Variants of a minibinder against Faecalibacterium Cas6

A proline near the start of a helix presents its ring at this site on Cas6, the CRISPR-associated endoribonuclease from Faecalibacterium. Nonpolar side chains lie nearby, with arginines on one flank and aspartates on another. The binder is a 67-residue helical miniprotein. Every structure here, and every shift in binding, comes from prediction and not from measurement.

Target sequence: MIQQLQLVLAPPTGVRVPQAWAYRLYGWLMAQLPADVGDALHLQGEHPIAHFLHFSPEKQALIWTVNLLDETVRQSVSPLLTSVKEIPLHESPLPVTEVRVSPAVSAVELIRFGRSYGESRAKLVFLSPCAFKQSGRYAIFPQETLLLQSLTAHWNAAFPEYALTDDDALLALQQGLHIVDYNLRTTRYPLKETRIPSFQGSVTVEAHLAPPLLELWNALLSFAPYGGVGIKTTLGMGGAVCSIGRTGAP

Starting binder: MKEQLIKFLEEMLQEPNFSEERKEFIREMLEMAKAAESDEEIEKVLKQMAREGTLLVFKAYIEALQQ

Here is the predicted structure of the unmutated complex.
Amino acid sequence: MIQQLQLVLAPPTGVRVPQAWAYRLYGWLMAQLPADVGDALHLQGEHPIAHFLHFSPEKQALIWTVNLLDETVRQSVSPLLTSVKEIPLHESPLPVTEVRVSPAVSAVELIRFGRSYGESRAKLVFLSPCAFKQSGRYAIFPQETLLLQSLTAHWNAAFPEYALTDDDALLALQQGLHIVDYNLRTTRYPLKETRIPSFQGSVTVEAHLAPPLLELWNALLSFAPYGGVGIKTTLGMGGAVCSIGRTGAP
Amino acid sequence: MKEQLIKFLEEMLQEPNFSEERKEFIREMLEMAKAAESDEEIEKVLKQMAREGTLLVFKAYIEALQQ
């Protein structure tokens, strides 16, 4: 099962917290874990935690979203983050004013959510800088193929018992998905000695698929807020939310 | 299970993005499922679908239906 936590942060007056501080928050989190858990995360190297910082206009607050993508990480990290009152970063302490703990979800529950939606459009909003890597270069425009490949890879890592490996189904998904609207800007994500070229904003995807594949696509979209999109989701990139349209077309 | 498998295969056959070869495979599986008279015969269809990678999509579909 996977789980999402959201920590509302209250930086002191005059302190600006860039989204790239997510890397520093992750470093603090790794230092809090038992050595055996931290060592296992280093050796695995694959996406057991996806997280990002963003400013919520609704809450007028900085939110750290932390997605726990396997059972071991969920059991180790969830209690720690639920009880934290302040995160002592070197540059500034960050008080935690609220912790929201979402119910844990399974692959089957996400597939059922996908089944509950009709054929339609969905809007994918990138709340933190997102990029893909294609042929050794950063790709900073969310092509349909790159979105599908990234969501599928993250899904397969989180849910190996429900891995999507049917090449004909994946090809049909790729051919049935079309970006029909976008509002995107370029940005850069500073990470150690580099600044990763990236994008933020939104895309709207229209799905022309028969019900079994449409429902599967909507399950992947429902997973996107947990798994993130693109590269370096363990370092604060590719944070996303999705609103699935209710426009039903048989 | 037979009814659910037939429904799944009929819906998959409506997929506009499948090749004709893929549609022909789905038609073959659909005919075998309709002709099946036992759970053992349904299991043969499921094993053939697994060999072609189709079973995991069906497994996900069925689990969603049974809730």

Residues numbered above 100 are the target's, and the others are the binder's. At the start, the binder's F8, E11, M12 and Y61 surround that proline, P212. The loop carrying E15, N17 and F18 lies over A172 and its neighbours, R22 pairs with D166 and D168, and helix 4 runs past Y162, V108, I111 and R115. Each mutant is built on, and compared with, the best design so far, the incumbent.

The first mutant, M29K with A60I, is a far better predicted binder and becomes the incumbent. In helix 4, A60 only grazes I111, whereas isoleucine reaches I111, Y162 and L216. Elsewhere, T54 gains a hydrogen bond to D166. Position 29 in helix 2 makes no lasting target contact either way, so filling the hydrophobic space at 60 is the likelier cause, though the changes are not tested apart.

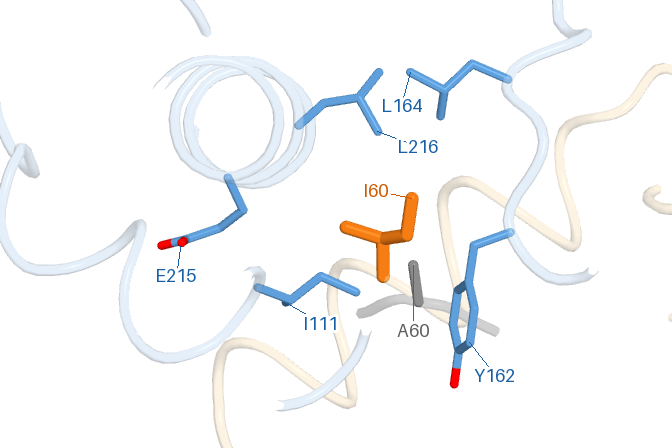
A60I, with the old side chain gray, the new one orange and target residues, including I111, Y162 and L216, blue. In every panel, a dashed line is a polar contact in that particular model; the text goes by what most predictions agree on, which may be fewer bonds.

Combining E15I, Y61V and E63F brings a large predicted loss. Isoleucine still touches A210 and L213 but cannot make the glutamate's hydrogen bond to the A210 backbone. Valine leaves P212, and phenylalanine gives up the salt bridge from E63 to R112. The pose shifts and F18 lifts off A172 and L213, so the blame is hard to assign.

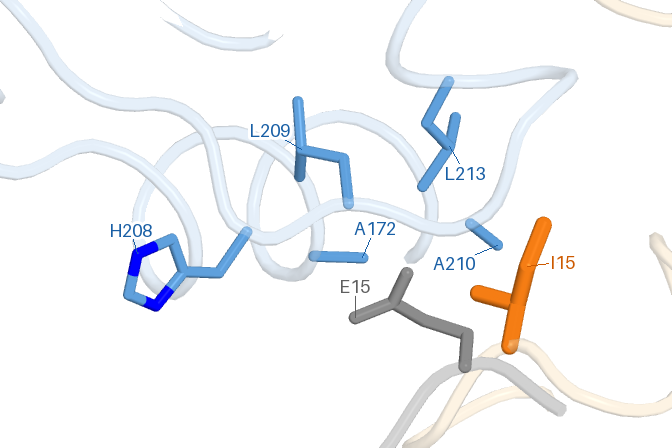
E15I beside the target's A172, A210 and L213.

With F8V, A64F and Q66Y, predicted binding is much weaker. Valine hardly reaches P212, where F8 rests its ring. F64 lies against R112 and R115 but lacks the alanine's backbone hydrogen bond to R115 and contact with E215, and Y66 drops the glutamine's contact with R112. Thinner cover on the proline and a disturbed binder tail could both contribute.

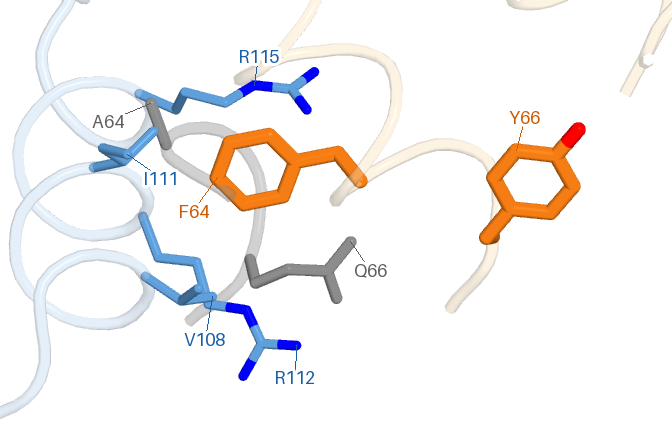
A64F and Q66Y near the target's R112 and R115, with the old binder laid onto the new pose.

The mutant pairing Q14K with Q66Y is a far poorer predicted binder. Q14 in helix 1 only brushes A210 and Q66 leans on R112, while neither replacement holds a target contact. E11 also leaves P211, and Y61 leaves P212. Tyrosine at 66 is common to this loss and the previous one, which casts suspicion on it without isolating it.

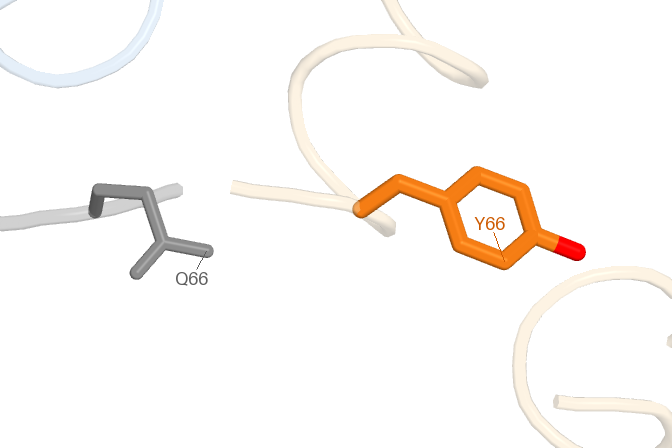
Q66Y, with the old binder laid onto the new pose and no target residue near enough to draw.

L56T together with E63K gives a predicted loss. In helix 4, threonine trades the leucine's contact with Y162 for hydrogen bonding to D166, while T54 loses its own bond to that aspartate. Lysine abandons V108, I111 and R112, keeping Y162 and bonding to the E161 backbone. A positive charge is plausibly ill suited to a position beside R112.

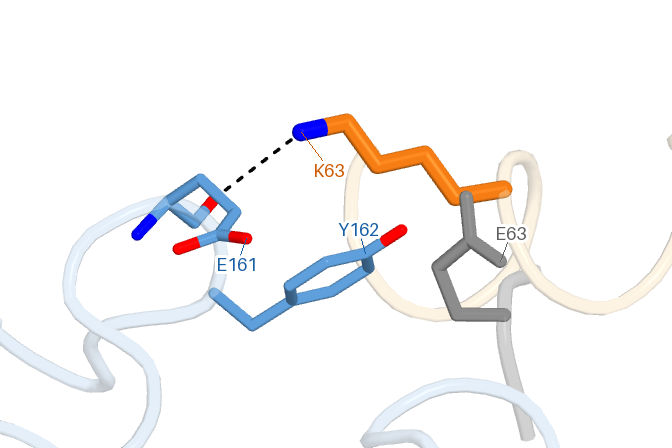
E63K with the target's E161 and Y162, the old binder laid onto the new pose.

Predicted binding is much weaker with Q14S and L56E. Serine, like glutamine, just skims A210. The glutamate leaves Y162 for A163, T165 and D166, and although it makes hydrogen bonds there, its carboxylate sits close to that of D166. Repulsion probably outweighs the new bonds, and the contacts of T54 with D166 and Y61 with P212 disappear too.

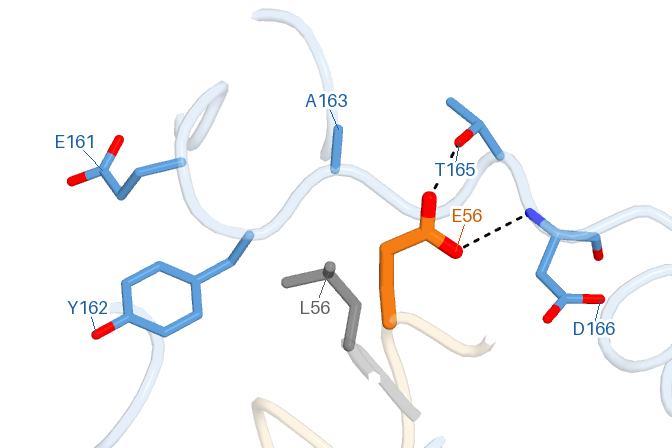
L56E along the target loop from E161 to D166.

R22L with E52D makes a far poorer predicted binder. From helix 2, R22 forms salt bridges with D166 and D168, whereas leucine merely rests against D168. E52 in helix 3 has only a glancing contact with T165 and D166, which the shorter aspartate loses. The simplest reading is that this acidic patch needs a positive partner.

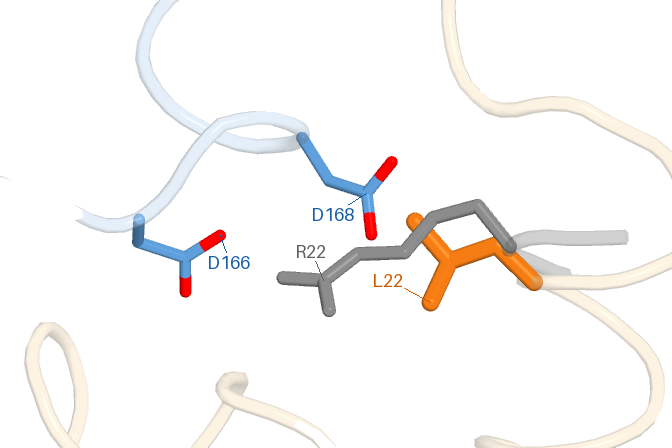
R22L facing the target's D166 and D168.

The changes E41D, T54S and E63A produce a large predicted loss. Position 41 in helix 3 stays out of the interface. Serine does not keep the threonine's hydrogen bond to D166, and alanine retains only V108, surrendering I111, Y162 and the salt bridge to R112. Helix 4 appears to lose its hold at both ends.

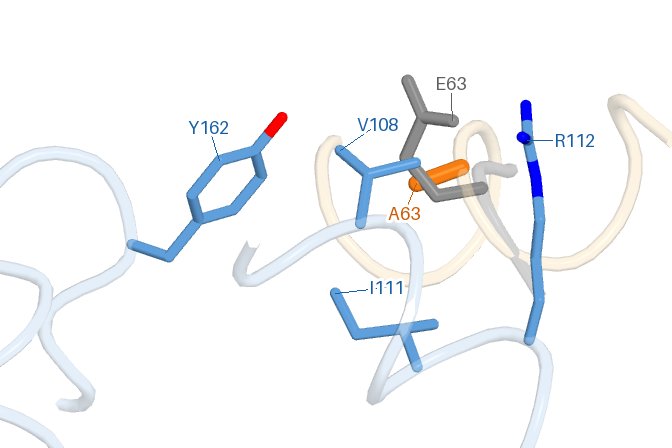
E63A among the target's V108, I111, R112 and Y162.

With E52V and L65R, predicted binding is stronger, and both changes pass into the new incumbent. L65, late in helix 4, scarcely meets R115, but arginine reaches E215 and forms a salt bridge. V52 is as loosely placed by T165 and D166 as the glutamate. The new ion pair is the visible gain, though removing a negative charge near D166 may also help.

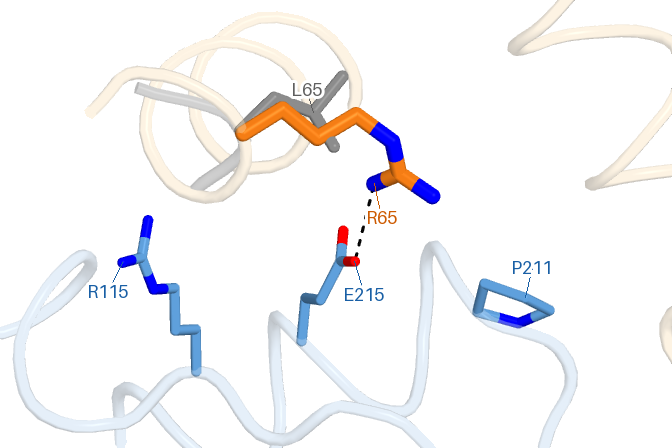
L65R with the target's R115, P211 and E215.

N17H, T54M and Q66E leave predicted binding about the same, so the incumbent stays. Histidine keeps A172 and Q175 but loses the asparagine's hydrogen bond to the H208 backbone. Methionine loses the bond to D166, and glutamate those to R112 and R115. New packing of F18 on D168, V57 on L216 and K59 on Y162 may compensate, or these polar bonds may be worth little.

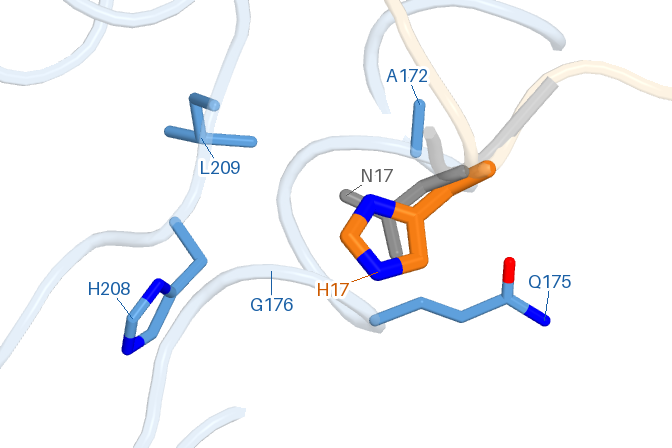
N17H beside the target's A172, Q175 and H208.

F18V paired with E63R is a large predicted loss. F18 spans A172 and L213, while valine only brushes A172. Arginine keeps V108 and I111 and hydrogen bonds to Y162, but replaces the salt-bridge partner of R112 with another positive charge. Either the uncovered nonpolar surface or the charge reversal could be responsible, the latter echoing the E63K mutant.

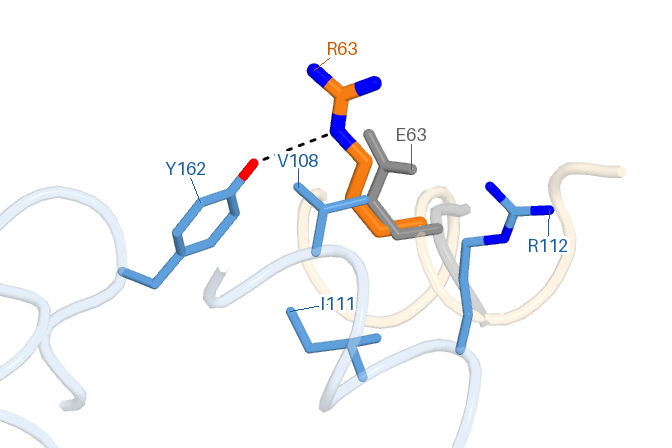
E63R among the target's V108, I111, R112 and Y162.

The mutant carrying Y61V and R65V is a far poorer predicted binder. V61 falls away from P212, V65 cannot pair with E215, and the hydrogen bonds from N17 and T54 go as well. Both mutants with valine at 61 lose its proline contact and fare badly, suggesting that the position needs reach. Valine is also a poor helix former, which may matter here.

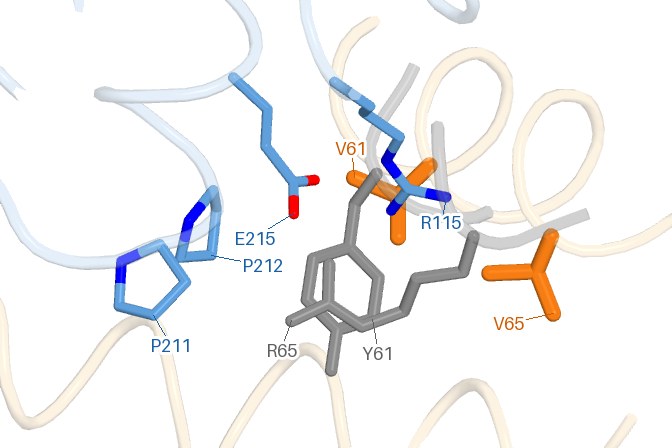
Y61V and R65V near the target's R115, P212 and E215.

L56T, Y61W and E63Y together give a predicted gain, and this mutant takes over as incumbent. Threonine this time stays on Y162, as the leucine does, and tryptophan offers P212 a broader ring. Y63 forgoes the salt bridge to R112 but lies across V108, I111 and Y162, so an acid is not required there. Aromatic packing is a reasonable explanation, although no change is isolated. L56T also appears in an earlier loss, so a change cannot be judged apart from its companions.

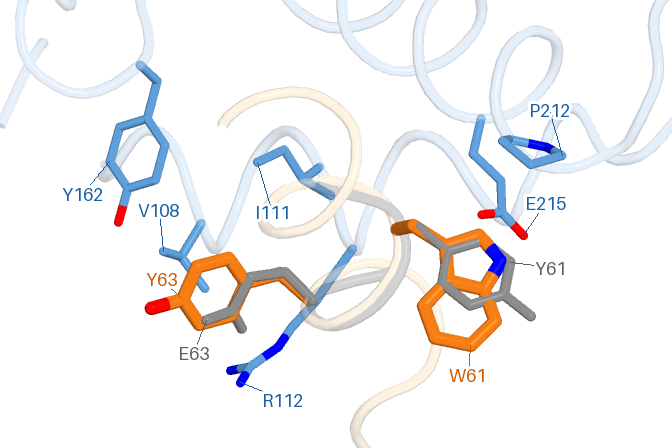
E63Y and Y61W with the target's V108, I111, Y162 and P212.

With E15H and Q66K, predicted binding is much weaker. Histidine preserves the glutamate's packing and its bond to the A210 backbone, even adding one to the A172 backbone, but neighbouring N17 comes off A172 and Q175. K66 keeps a backbone bond to R112, loses the one to R115 and brings positive charge toward both arginines. The contacts explain the size of this loss only in part.

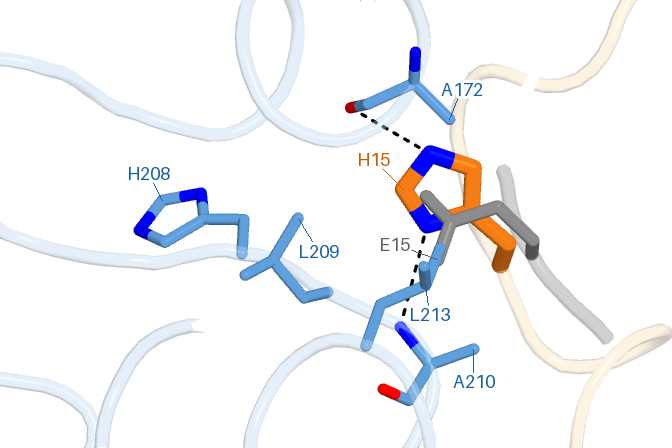
E15H beside the target's A172, L209, A210 and L213.

Y63F with R65N makes essentially no predicted difference, and the incumbent is kept. Phenylalanine covers V108, I111 and Y162 just as tyrosine does, which suggests that the hydroxyl is dispensable and that the earlier loss involving E63F owes more to E15I or Y61V. In this incumbent R65 no longer holds a target contact, so asparagine has no salt bridge to break.

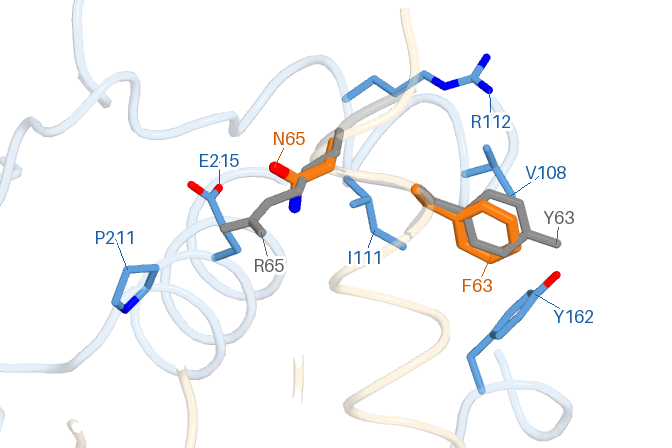
Y63F and R65N with the target's V108, I111, Y162 and E215.

The combination of N17D, Y63F and A64L is a poorer predicted binder. F63 again keeps the tyrosine's packing. Aspartate loses the bond to the H208 backbone, though the N17H mutant does so without net cost. Leucine adds contacts with I111 and R115, yet I60 leaves L216 and Q66 loses its bonds to both arginines. Crowding at 64 or the new charge at 17 may be the cause.

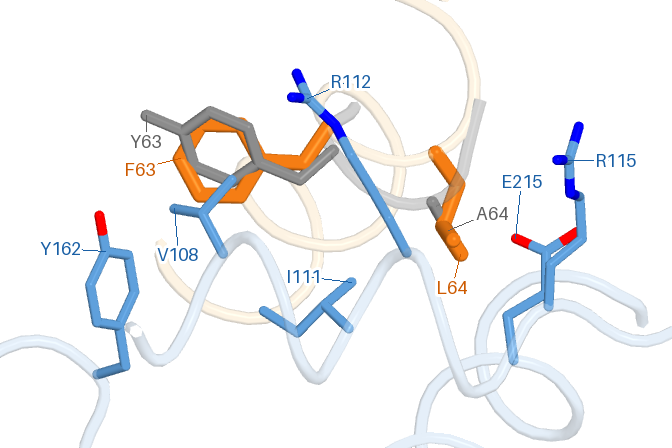
Y63F and A64L near the target's I111, R112, R115 and E215.

The best design overall is therefore the incumbent carrying M29K, E52V, L56T, A60I, Y61W, E63Y and L65R. It is a far better predicted binder than the start, with a confidently modelled interface.

Final binder: MKEQLIKFLEEMLQEPNFSEERKEFIREKLEMAKAAESDEEIEKVLKQMARVGTLTVFKIWIYARQQ

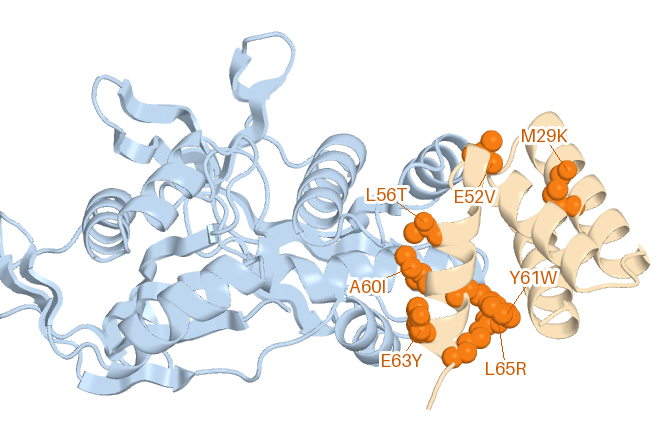
The final complex, with Cas6 pale blue, the binder pale orange and the side chains that differ from the start as orange spheres.

Against this target, the predictions favor thorough cover of the nonpolar surface. That means isoleucine at 60 against I111 and L216, tyrosine or phenylalanine at 63 across V108, I111 and Y162, and large aromatic rings at 8 and 61 joining E11 and M12 around P212. In the binder's loop they favor glutamate at 15, bonded to the A210 backbone, and phenylalanine at 18 over A172 and L213. Arginine at 22 suits the acidic patch at D166 and D168, and the tail does well with a small residue at 64 and glutamine at 66. The polar contacts from 17, 54 and 65 look more negotiable.

Because every mutant combines changes, the warnings are inferences. The predictions disfavor shrinking the rings at 8, 18 or 61 to valine, placing an acid at 56 beside D166, putting alanine or a positive charge at 63, adding bulk at 64, and using tyrosine or lysine at 66 next to the target's arginines.